# Editing a nanobody against a TusA family sulfurtransferase

The target is a sulfurtransferase TusA family protein from Pseudomonadota.

Target sequence: MHILDLSGMMCPIPVLKTKKFLAPLISGEKVTIITTDPDSLQDLKDFCHKTGNYLESQTRSSDKIITIIVRR

Starting nanobody, numbered sequentially along the chain: QVQLQESGGGLVQAGGSLRLSCAASGSIVIFDAMGWYRQAPGKQRELVAHSFVDGFTKYADSVKGRFTISRDNAKNTVYLQMNSLKPEDTAVYYCNAINLPSEDHTDYYWGQGTQVTVSS

The predicted pose of the binder on its target:
């Protein structure tokens, strides 16, 4: 299980850092991504849709958005 | 040393089209993202579009279906094709480039802006 904490980062940084973090991973590895930018919820959803990475879940907890992505 | 130079702005009637260009000089590195922001008088600067090095793009909802961003990595140039322009699109348009040289550092580059004015 990998955790990528991107709290405090604003668009487009969460998507850019998520993309770079996922690149060396092998298929099936999971990453839990923590963001605080409200735009990041839809941005990470769109990223997964366009790249083929599997969006396992997104939940909002307090001021944070928790996104779990499975490397394609 | 990196310099971003916008071009293609101007005055156009509503319903018309413009094509903005932004060329980067002083860099031999392909940027992780290039994009466009705009700022209208009395408003905050807002995202218009980003193009990532791998071809992933993002658009503001207000321009989806009307604007198209594209990149020419060989020229370190990003383009914004703006169709079906509305008076609400009147703003200074700024080119932006982003590079992530390490996990802890982000380089941001901005152009000086180009005025787009859409008359009714």
């Amino acid at each position: 299980m990998h955790i990528l904490d991107l709290s405090g980062m604003m668009c487009p940084i969460p998507v850019l850092k998520t993309k770079k973090f996922l690149a060396p991973l092998i298929s099936g590895e999971k990453v839990t991504i923590i963001t605080t930018d409200p735009d990041s919820l839809q941005d990470l959803k769109d990223f997964c849709h366009k790249t083929g990475n599997y969006l396992e879940s997104q939940t909002r907890s307090s001021d944070k958005i928790i996104t779990i992505i499975v490397r394609r | 040393q990196v310099q971003l130079q916008e071009s293609g702005g101007g005055l156009v009637q509503a319903g018309g089209s413009l094509r903005l260009s932004c060329a980067a000089s002083g860099s031999i590195v392909i940027f992780d993202a290039m994009g466009w922001y705009r700022q209208a008088p009395g408003k905050q600067r807002e995202l218009v579009a980003h193009s990532f090095v791998d071809g992933f793009t993002k658009y503001a909802d207000s321009v989806k279906g009307r604007f198209t961003i594209s990149r020419d990595n060989a020229k370190n140039t990003v383009y914004l094709q703006m169709n079906s322009l509305k008076p609400e699109d009147t703003a200074v348009y700024y080119c932006n480039a982003i590079n992530l040289p390490s996990e802890d550092h982000t380089d941001y580059y901005w152009g000086q802006g180009t005025q787009v004015t859409v008359s009714s």

None of these binders was made or tested, and all structures and binding effects are predictions.

1. The first mutant combined F52S in CDR2 with L100K and E103N in CDR3, and it ranked worse than the starting design. Binder F52 had rested on the target's P12, V15 and L16, while L100 had lain against target L16, K17 and K20. Binder E103 had made a backbone hydrogen bond to K17. The mutant had no reliable pose, but losing two hydrophobic side chains and placing a positive charge beside two lysines were plausible costs.

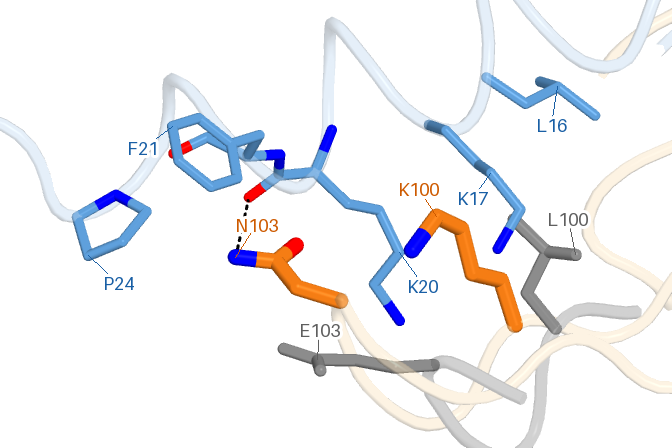
L100K and E103N near target L16, K17, K20 and F21, with old side chains in gray, new ones in orange and target residues in blue. Here and below, any dashes link polar atoms that lie close in one sampled model; the description keeps to bonds found in a majority of the models.

2. F56V in CDR2 and I98T in CDR3 together came out behind the starting design in the prediction. Binder F56 had reached the target's V15, D46 and K50, and I98 had covered its P12, I13 and L16. No dependable complex emerged, perhaps because valine has less reach than phenylalanine and threonine brings a hydroxyl to a nonpolar patch.

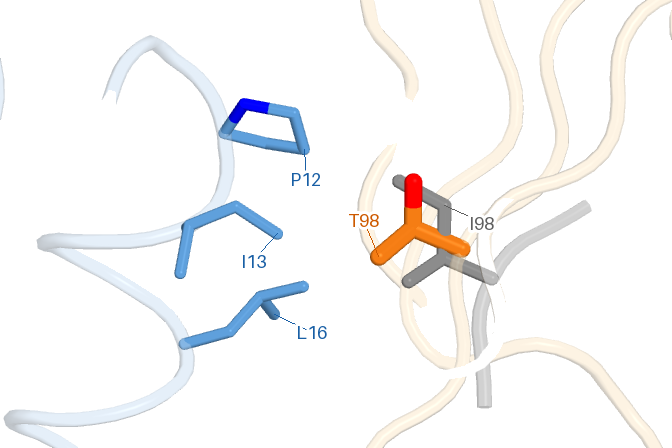
I98T beside target P12, I13 and L16.

3. D32T in CDR1, paired with K58N in CDR2, was predicted to be harmful. Both original residues had formed salt bridges, binder D32 with target K20 and binder K58 with target D43. Neutral replacements cannot make those charge pairs, which may explain why the binder's placement became uncertain.

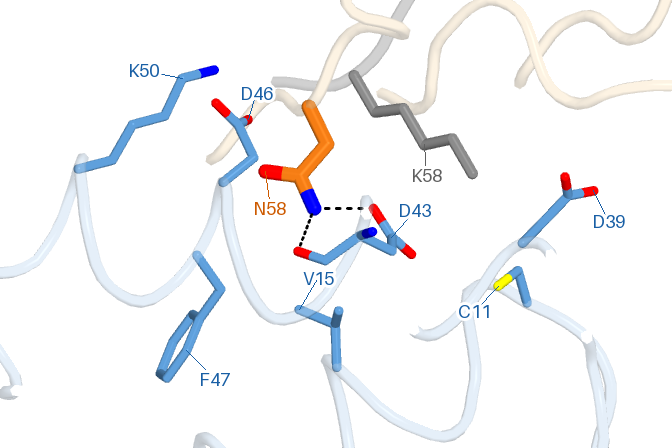
K58N with target C11, D39, D43 and D46 among the surrounding residues.

4. D54E in CDR2 and E103Y in CDR3 ranked better, and this mutant replaced the start as the best design so far. Longer by one carbon, binder E54 kept the salt bridge to target K19 and also reached T51. Binder Y103 preserved the backbone hydrogen bond to target K17 while adding side-chain contacts with L4, K17, K20 and F21. An aromatic ring probably suits this site because lysines have long hydrocarbon stems that extend the nonpolar surface of leucine and phenylalanine. Binder D32 also switched its salt bridge from target K20 to K19. Either edit could have contributed to the gain.

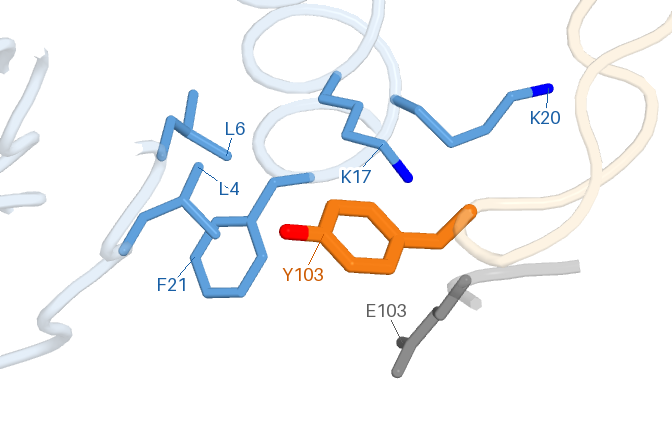
E103Y among target L4, L6, K17, K20 and F21.

5. With D32I, Y103F and the CDR3 edit T106H, the design ranked far lower than mutant 4. Binder D32 had touched target L16 and paired with K19, Y103 had filled the site around target F21, and T106 had only grazed target I13. The new pose was too uncertain to read. Since phenylalanine keeps the ring at 103, the lost charge at 32 was a reasonable suspect, though an unproven one.

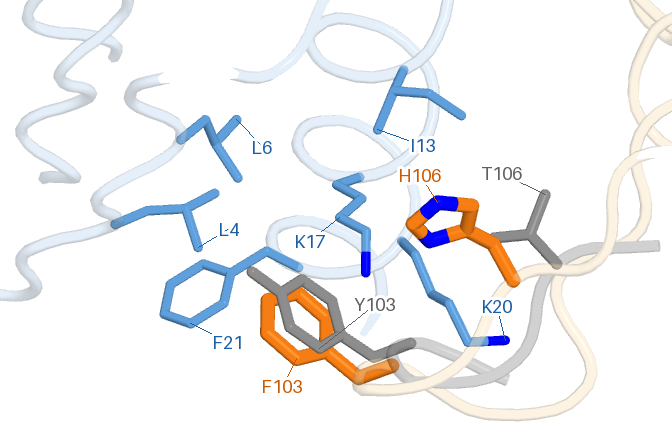
Y103F and T106H near target L4, I13, K17, K20 and F21.

6. V29F and A33W in CDR1, together with F52Y, came out far ahead in the prediction and gave a new best design so far. Binder A33 had hardly reached target L16, whereas W33 lay against both P12 and L16. Its broad indole ring likely covered hydrophobic surface that a methyl group could not. Binder Y52 retained the contacts with target P12, V15 and L16, and position 29 made no consistent contact before or after. Elsewhere, binder K58 gained a salt bridge to target D46 and left C11, while binder H50 and D32 lost their packing against target P12 and L16, respectively. Tryptophan offered the most visible explanation, but it was not tested alone.

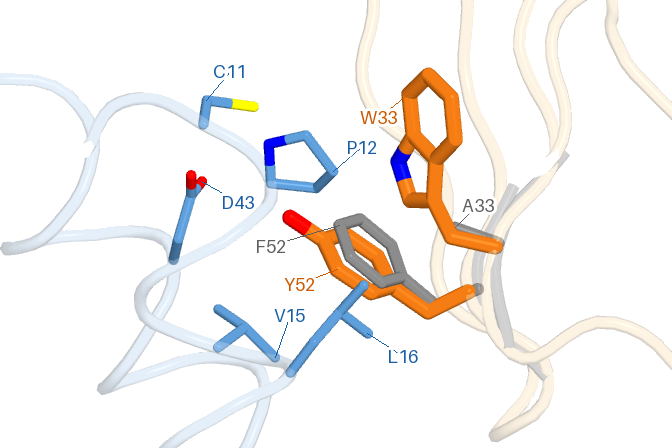
F52Y and A33W beside target P12, V15 and L16.

7. Y52M and F56K were predicted to destabilize the complex greatly relative to mutant 6. They removed two CDR2 rings, one lying on the target's P12, V15 and L16 and the other on its D46, F47 and K50. No convincing pose was found. Flexible chains may be poor substitutes for these flat surfaces, and a lysine at 56 could be repelled by target K50 even with D46 nearby.

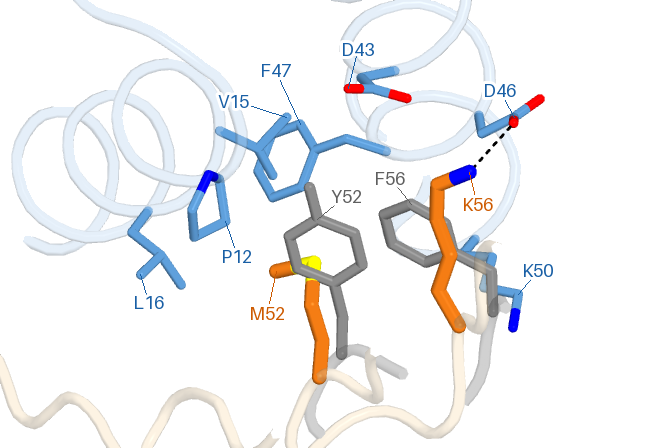
F56K and Y52M with target P12, V15, L16, D46, F47 and K50.

8. Two CDR3 edits, T106V and Y108D, ranked higher and were carried forward into the best design so far. Binder T106 had brushed target I13 and K17, and valine brushed only I13. Binder Y108 had rested on I13, but aspartate found no steady partner. Apart from binder D32 regaining contact with target L16, the contacts offered little to explain the improvement.

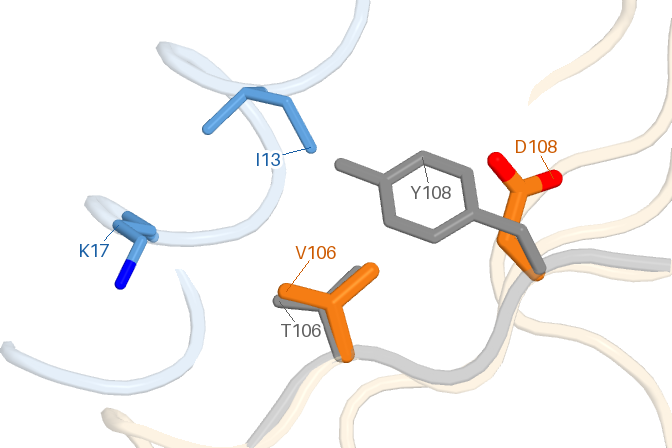
T106V and Y108D near target I13 and K17.

9. The mutant carrying H50N in CDR2, F56Y and L100Y ranked far worse than mutant 8. Binder H50 had only skimmed target C11, but F56 had been seated against target D46, F47 and K50, and L100 against L16, K17 and K20. The tyrosines might have crowded those sites or buried hydroxyls without partners. With no trustworthy pose, this remained a guess.

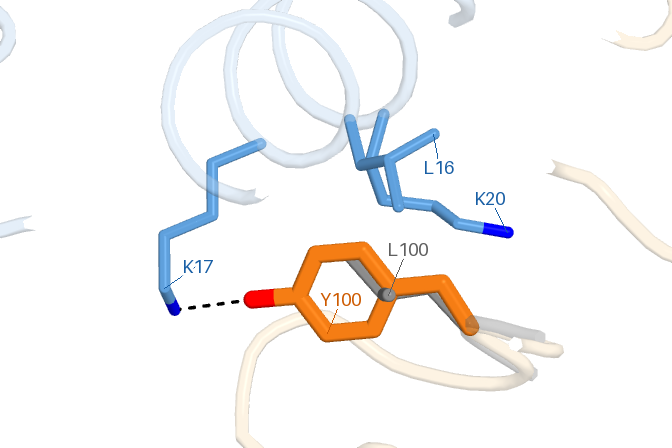
L100Y beside target L16, K17 and K20.

10. F56Y with Y103G fell far behind in the prediction. Binder Y56 gained a hydrogen bond to target D46 but lost the contact with F47. Glycine at 103 kept the backbone hydrogen bond to target K17 and gave up all the ring's packing against L4, K17, K20 and F21. The salt bridge from binder D32 to target K19 disappeared too. One new hydrogen bond apparently could not make up for these losses.

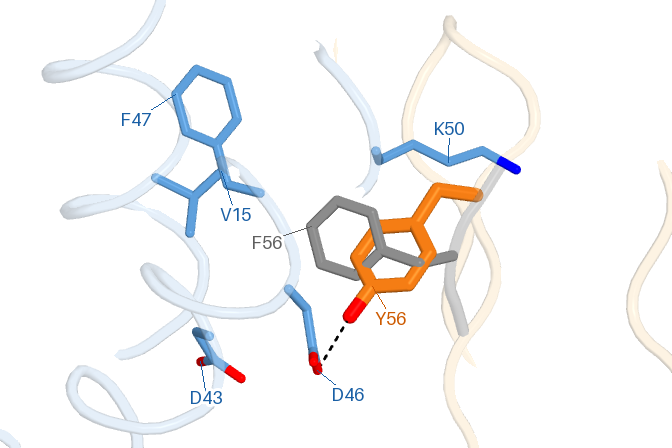
F56Y near target D43, D46, F47 and K50.

11. Combining W33N, F56Y and the CDR3 edit S102T was predicted to be very harmful. Binder N33 still touched target P12 and L16, though a small polar amide probably covers them less well than tryptophan. Binder Y56 again missed target F47, and position 102 stayed at the fringe of target K20. Binder K58 traded its salt bridge with target D46 for one with D39. All three mutants containing F56Y had now ranked far lower, but each carried other suspect edits.

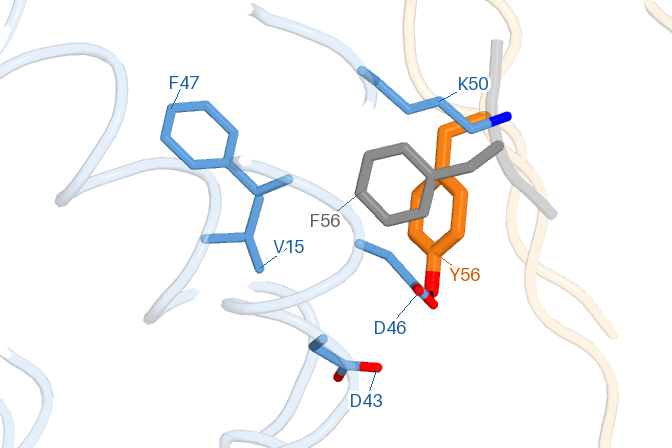
F56Y alongside target V15, D46, F47 and K50.

12. E54N and F56W ranked worse than the best design so far. Binder W56 touched the same target residues as phenylalanine had, namely D46, F47 and K50. N54, however, lost both the salt bridge to target K19 and the contact with T51, and binder D32 also let go of K19. Leaving that lysine without either acidic partner seemed the likelier cause.

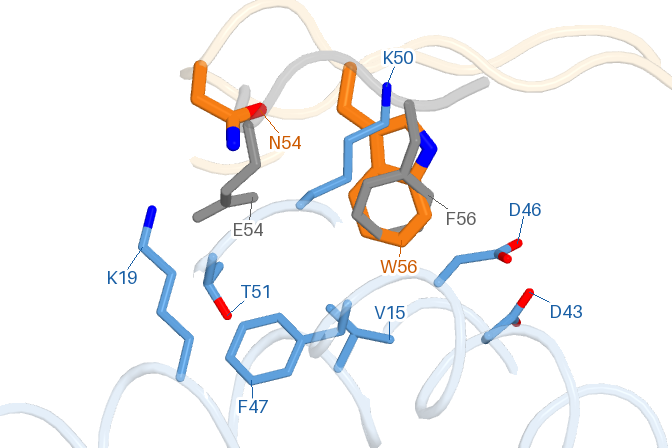
F56W and E54N with target K19, D46, F47, K50 and T51.

13. F29V, W33L and Y103V together ranked far lower. Position 29 still had no steady contact, and binder L33 still met target P12 and L16. Binder V103 held on to target K20, F21 and the K17 backbone hydrogen bond, but no longer packed against L4 or K17. Binder K58 again lost target D46. The result suggested that hydrophobicity alone was not enough, and that size mattered at 33, 103 or both.

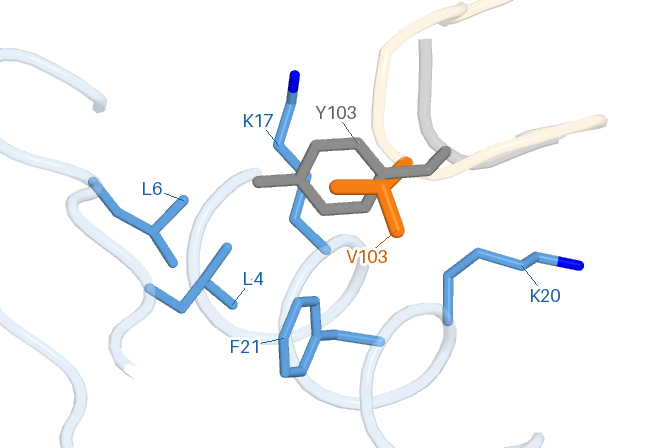
Y103V among target L4, K17, K20 and F21.

14. Y52F and Y103F, which removed just two hydroxyl groups, came out behind in the prediction. Both rings kept all their target partners, but binder K58 lost its packing against target D43 and D46 and its salt bridge to D46. That bridge had first appeared in the mutant that introduced Y52, so this tyrosine may help position the lysine. The local contacts did not reveal which hydroxyl mattered.

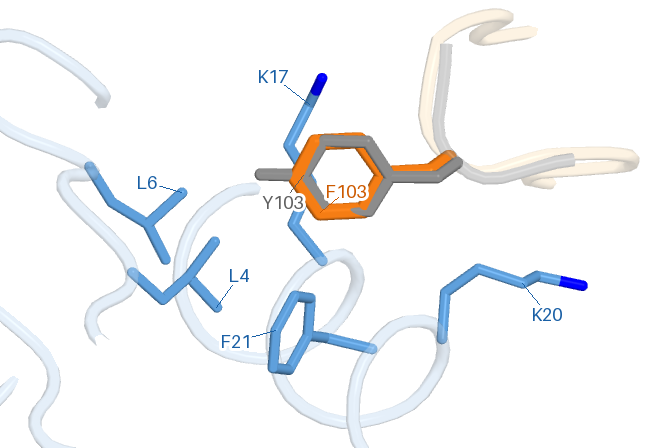
Y103F with target L4, L6, K17, K20 and F21.

15. Y52I plus L100G was predicted to be strongly destabilizing, and the binder had no well-defined pose. Binder Y52 and L100 had both leaned on target L16, with the first also covering P12 and V15 and the second K17 and K20. Replacing the ring with a branched chain and removing the leucine side chain probably left too little to hold this surface.

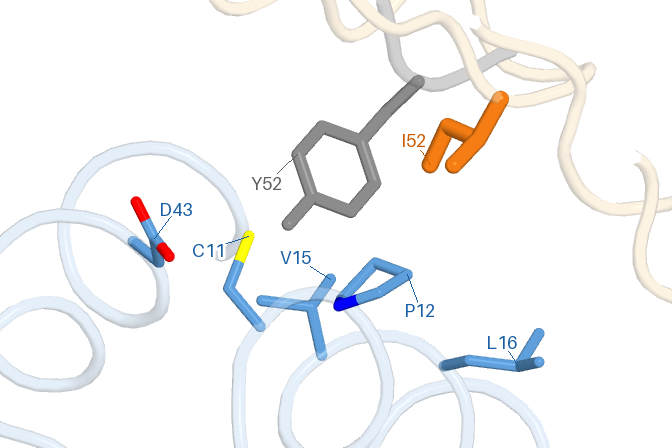
Y52I beside target P12, V15 and L16.

16. W33A, E54D and Y103E restored three starting residues and ranked far worse. Binder A33 only grazed target P12 and L16, and D54 kept its salt bridge to target K19 without the packing against K19 and T51. Binder E103 retained just the backbone hydrogen bond to target K17. Although an acid might seem a natural match for nearby lysines, the outcome was consistent with this site favoring a ring.

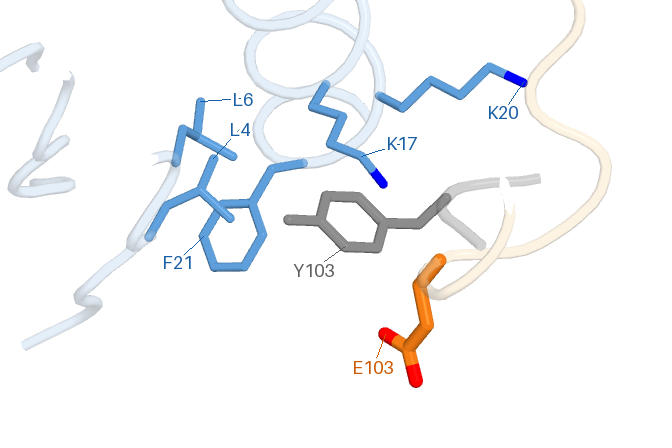
Y103E near target L4, K17, K20 and F21.

17. G55W in CDR2 and S102Y came out far behind mutant 8 in the prediction. Binder G55 had barely met target K50, whereas tryptophan lay against K19, F47 and T51. In exchange, binder E54 lost its packing on K19 and T51, and binder D32 lost its salt bridge. Binder Y102 gave up serine's faint contact with target K20. The tryptophan may have displaced useful neighbors or strained a loop that needed glycine's flexibility.

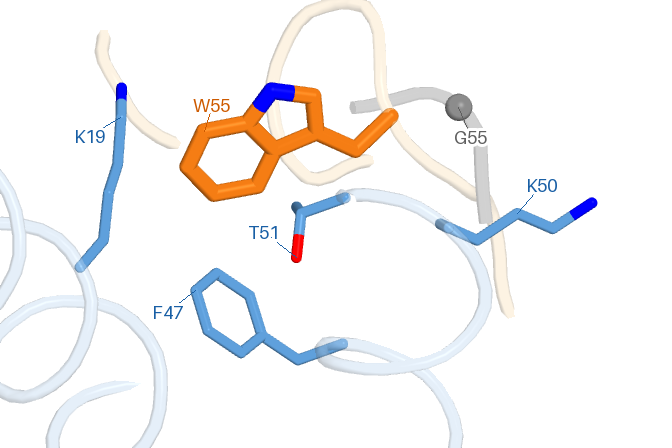
G55W against target K19, F47, K50 and T51.

18. The neighboring edits E54R and G55T were predicted to be harmful. Binder T55 made a hydrogen bond to target K19, but R54 had no steady contact, and binder D32 lost its own salt bridge to that lysine. Reversing the charge at 54 presumably turned attraction into repulsion, which a neutral hydrogen bond did not offset.

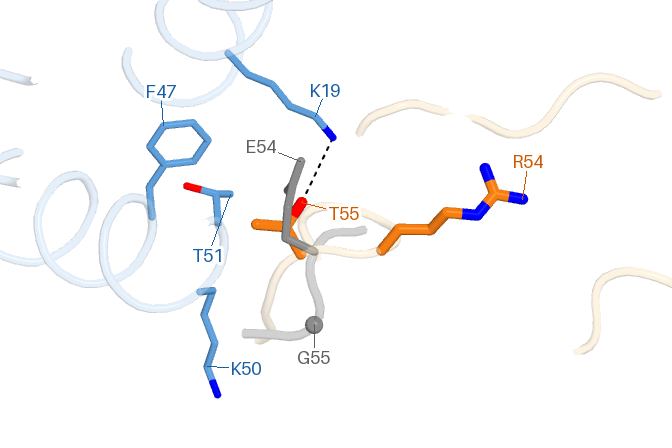
E54R and G55T near target K19, F47, K50 and T51.

19. D32G with E54M ranked far lower and yielded no reliable pose. These edits removed both binder acids that had paired with target K19, along with the side chain at 32 that had touched target L16. Methionine is similar in length to glutamate but uncharged, so lost electrostatic attraction was a likely explanation.

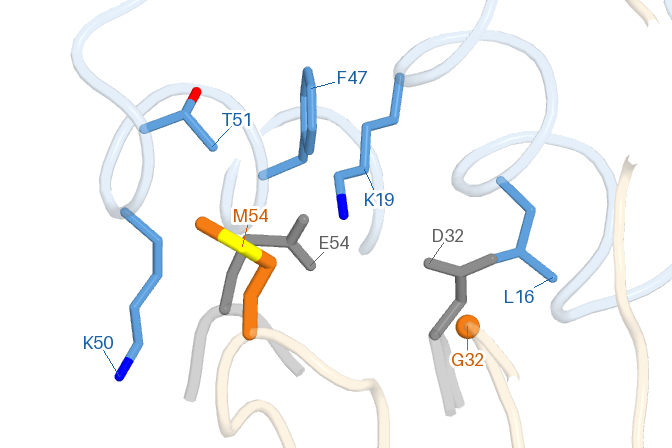
E54M and D32G with target L16, K19 and T51.

The best design overall was mutant 8, which carried V29F, A33W, F52Y, D54E, E103Y, T106V and Y108D. It ranked far better than the start, and its interface was predicted with confidence.

Final sequence: QVQLQESGGGLVQAGGSLRLSCAASGSIFIFDWMGWYRQAPGKQRELVAHSYVEGFTKYADSVKGRFTISRDNAKNTVYLQMNSLKPEDTAVYYCNAINLPSYDHVDDYWGQGTQVTVSS

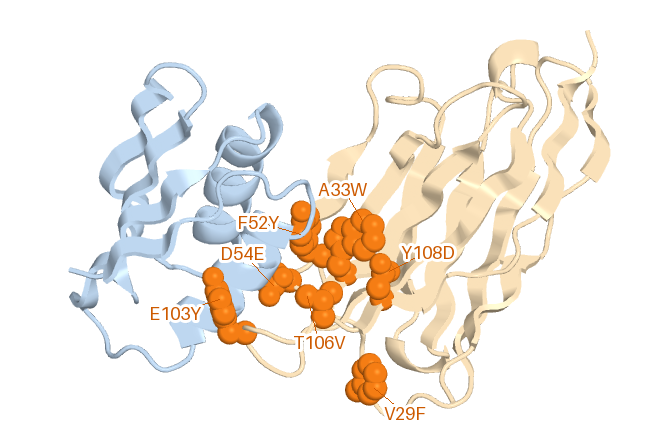
The whole final complex, with the target in pale blue, the binder in pale orange and side chains that differ from the start as orange spheres.

Because edits always came in groups, the preference at any one position is an inference. The predictions favor a binder that covers the target's hydrophobic P12, V15 and L16 patch with large rings, W33 and Y52, supported by the aliphatic I98 and L100. They also favor binder Y103 against target L4, K17, K20 and F21, and binder F56 against target D46, F47 and K50. Around that packing, they favor complementary charges, with binder D32 and E54 facing target K19 and binder K58 facing target D43 and D46.

The predictions argue against shrinking the rings or hydrophobic side chains at these sites, neutralizing or reversing those charges, and replacing binder G55 with something bulkier. Tyrosine at 56 also appeared only in poorly ranked mutants. New contacts were not favored when they came at the expense of established packing or the salt bridges to target K19.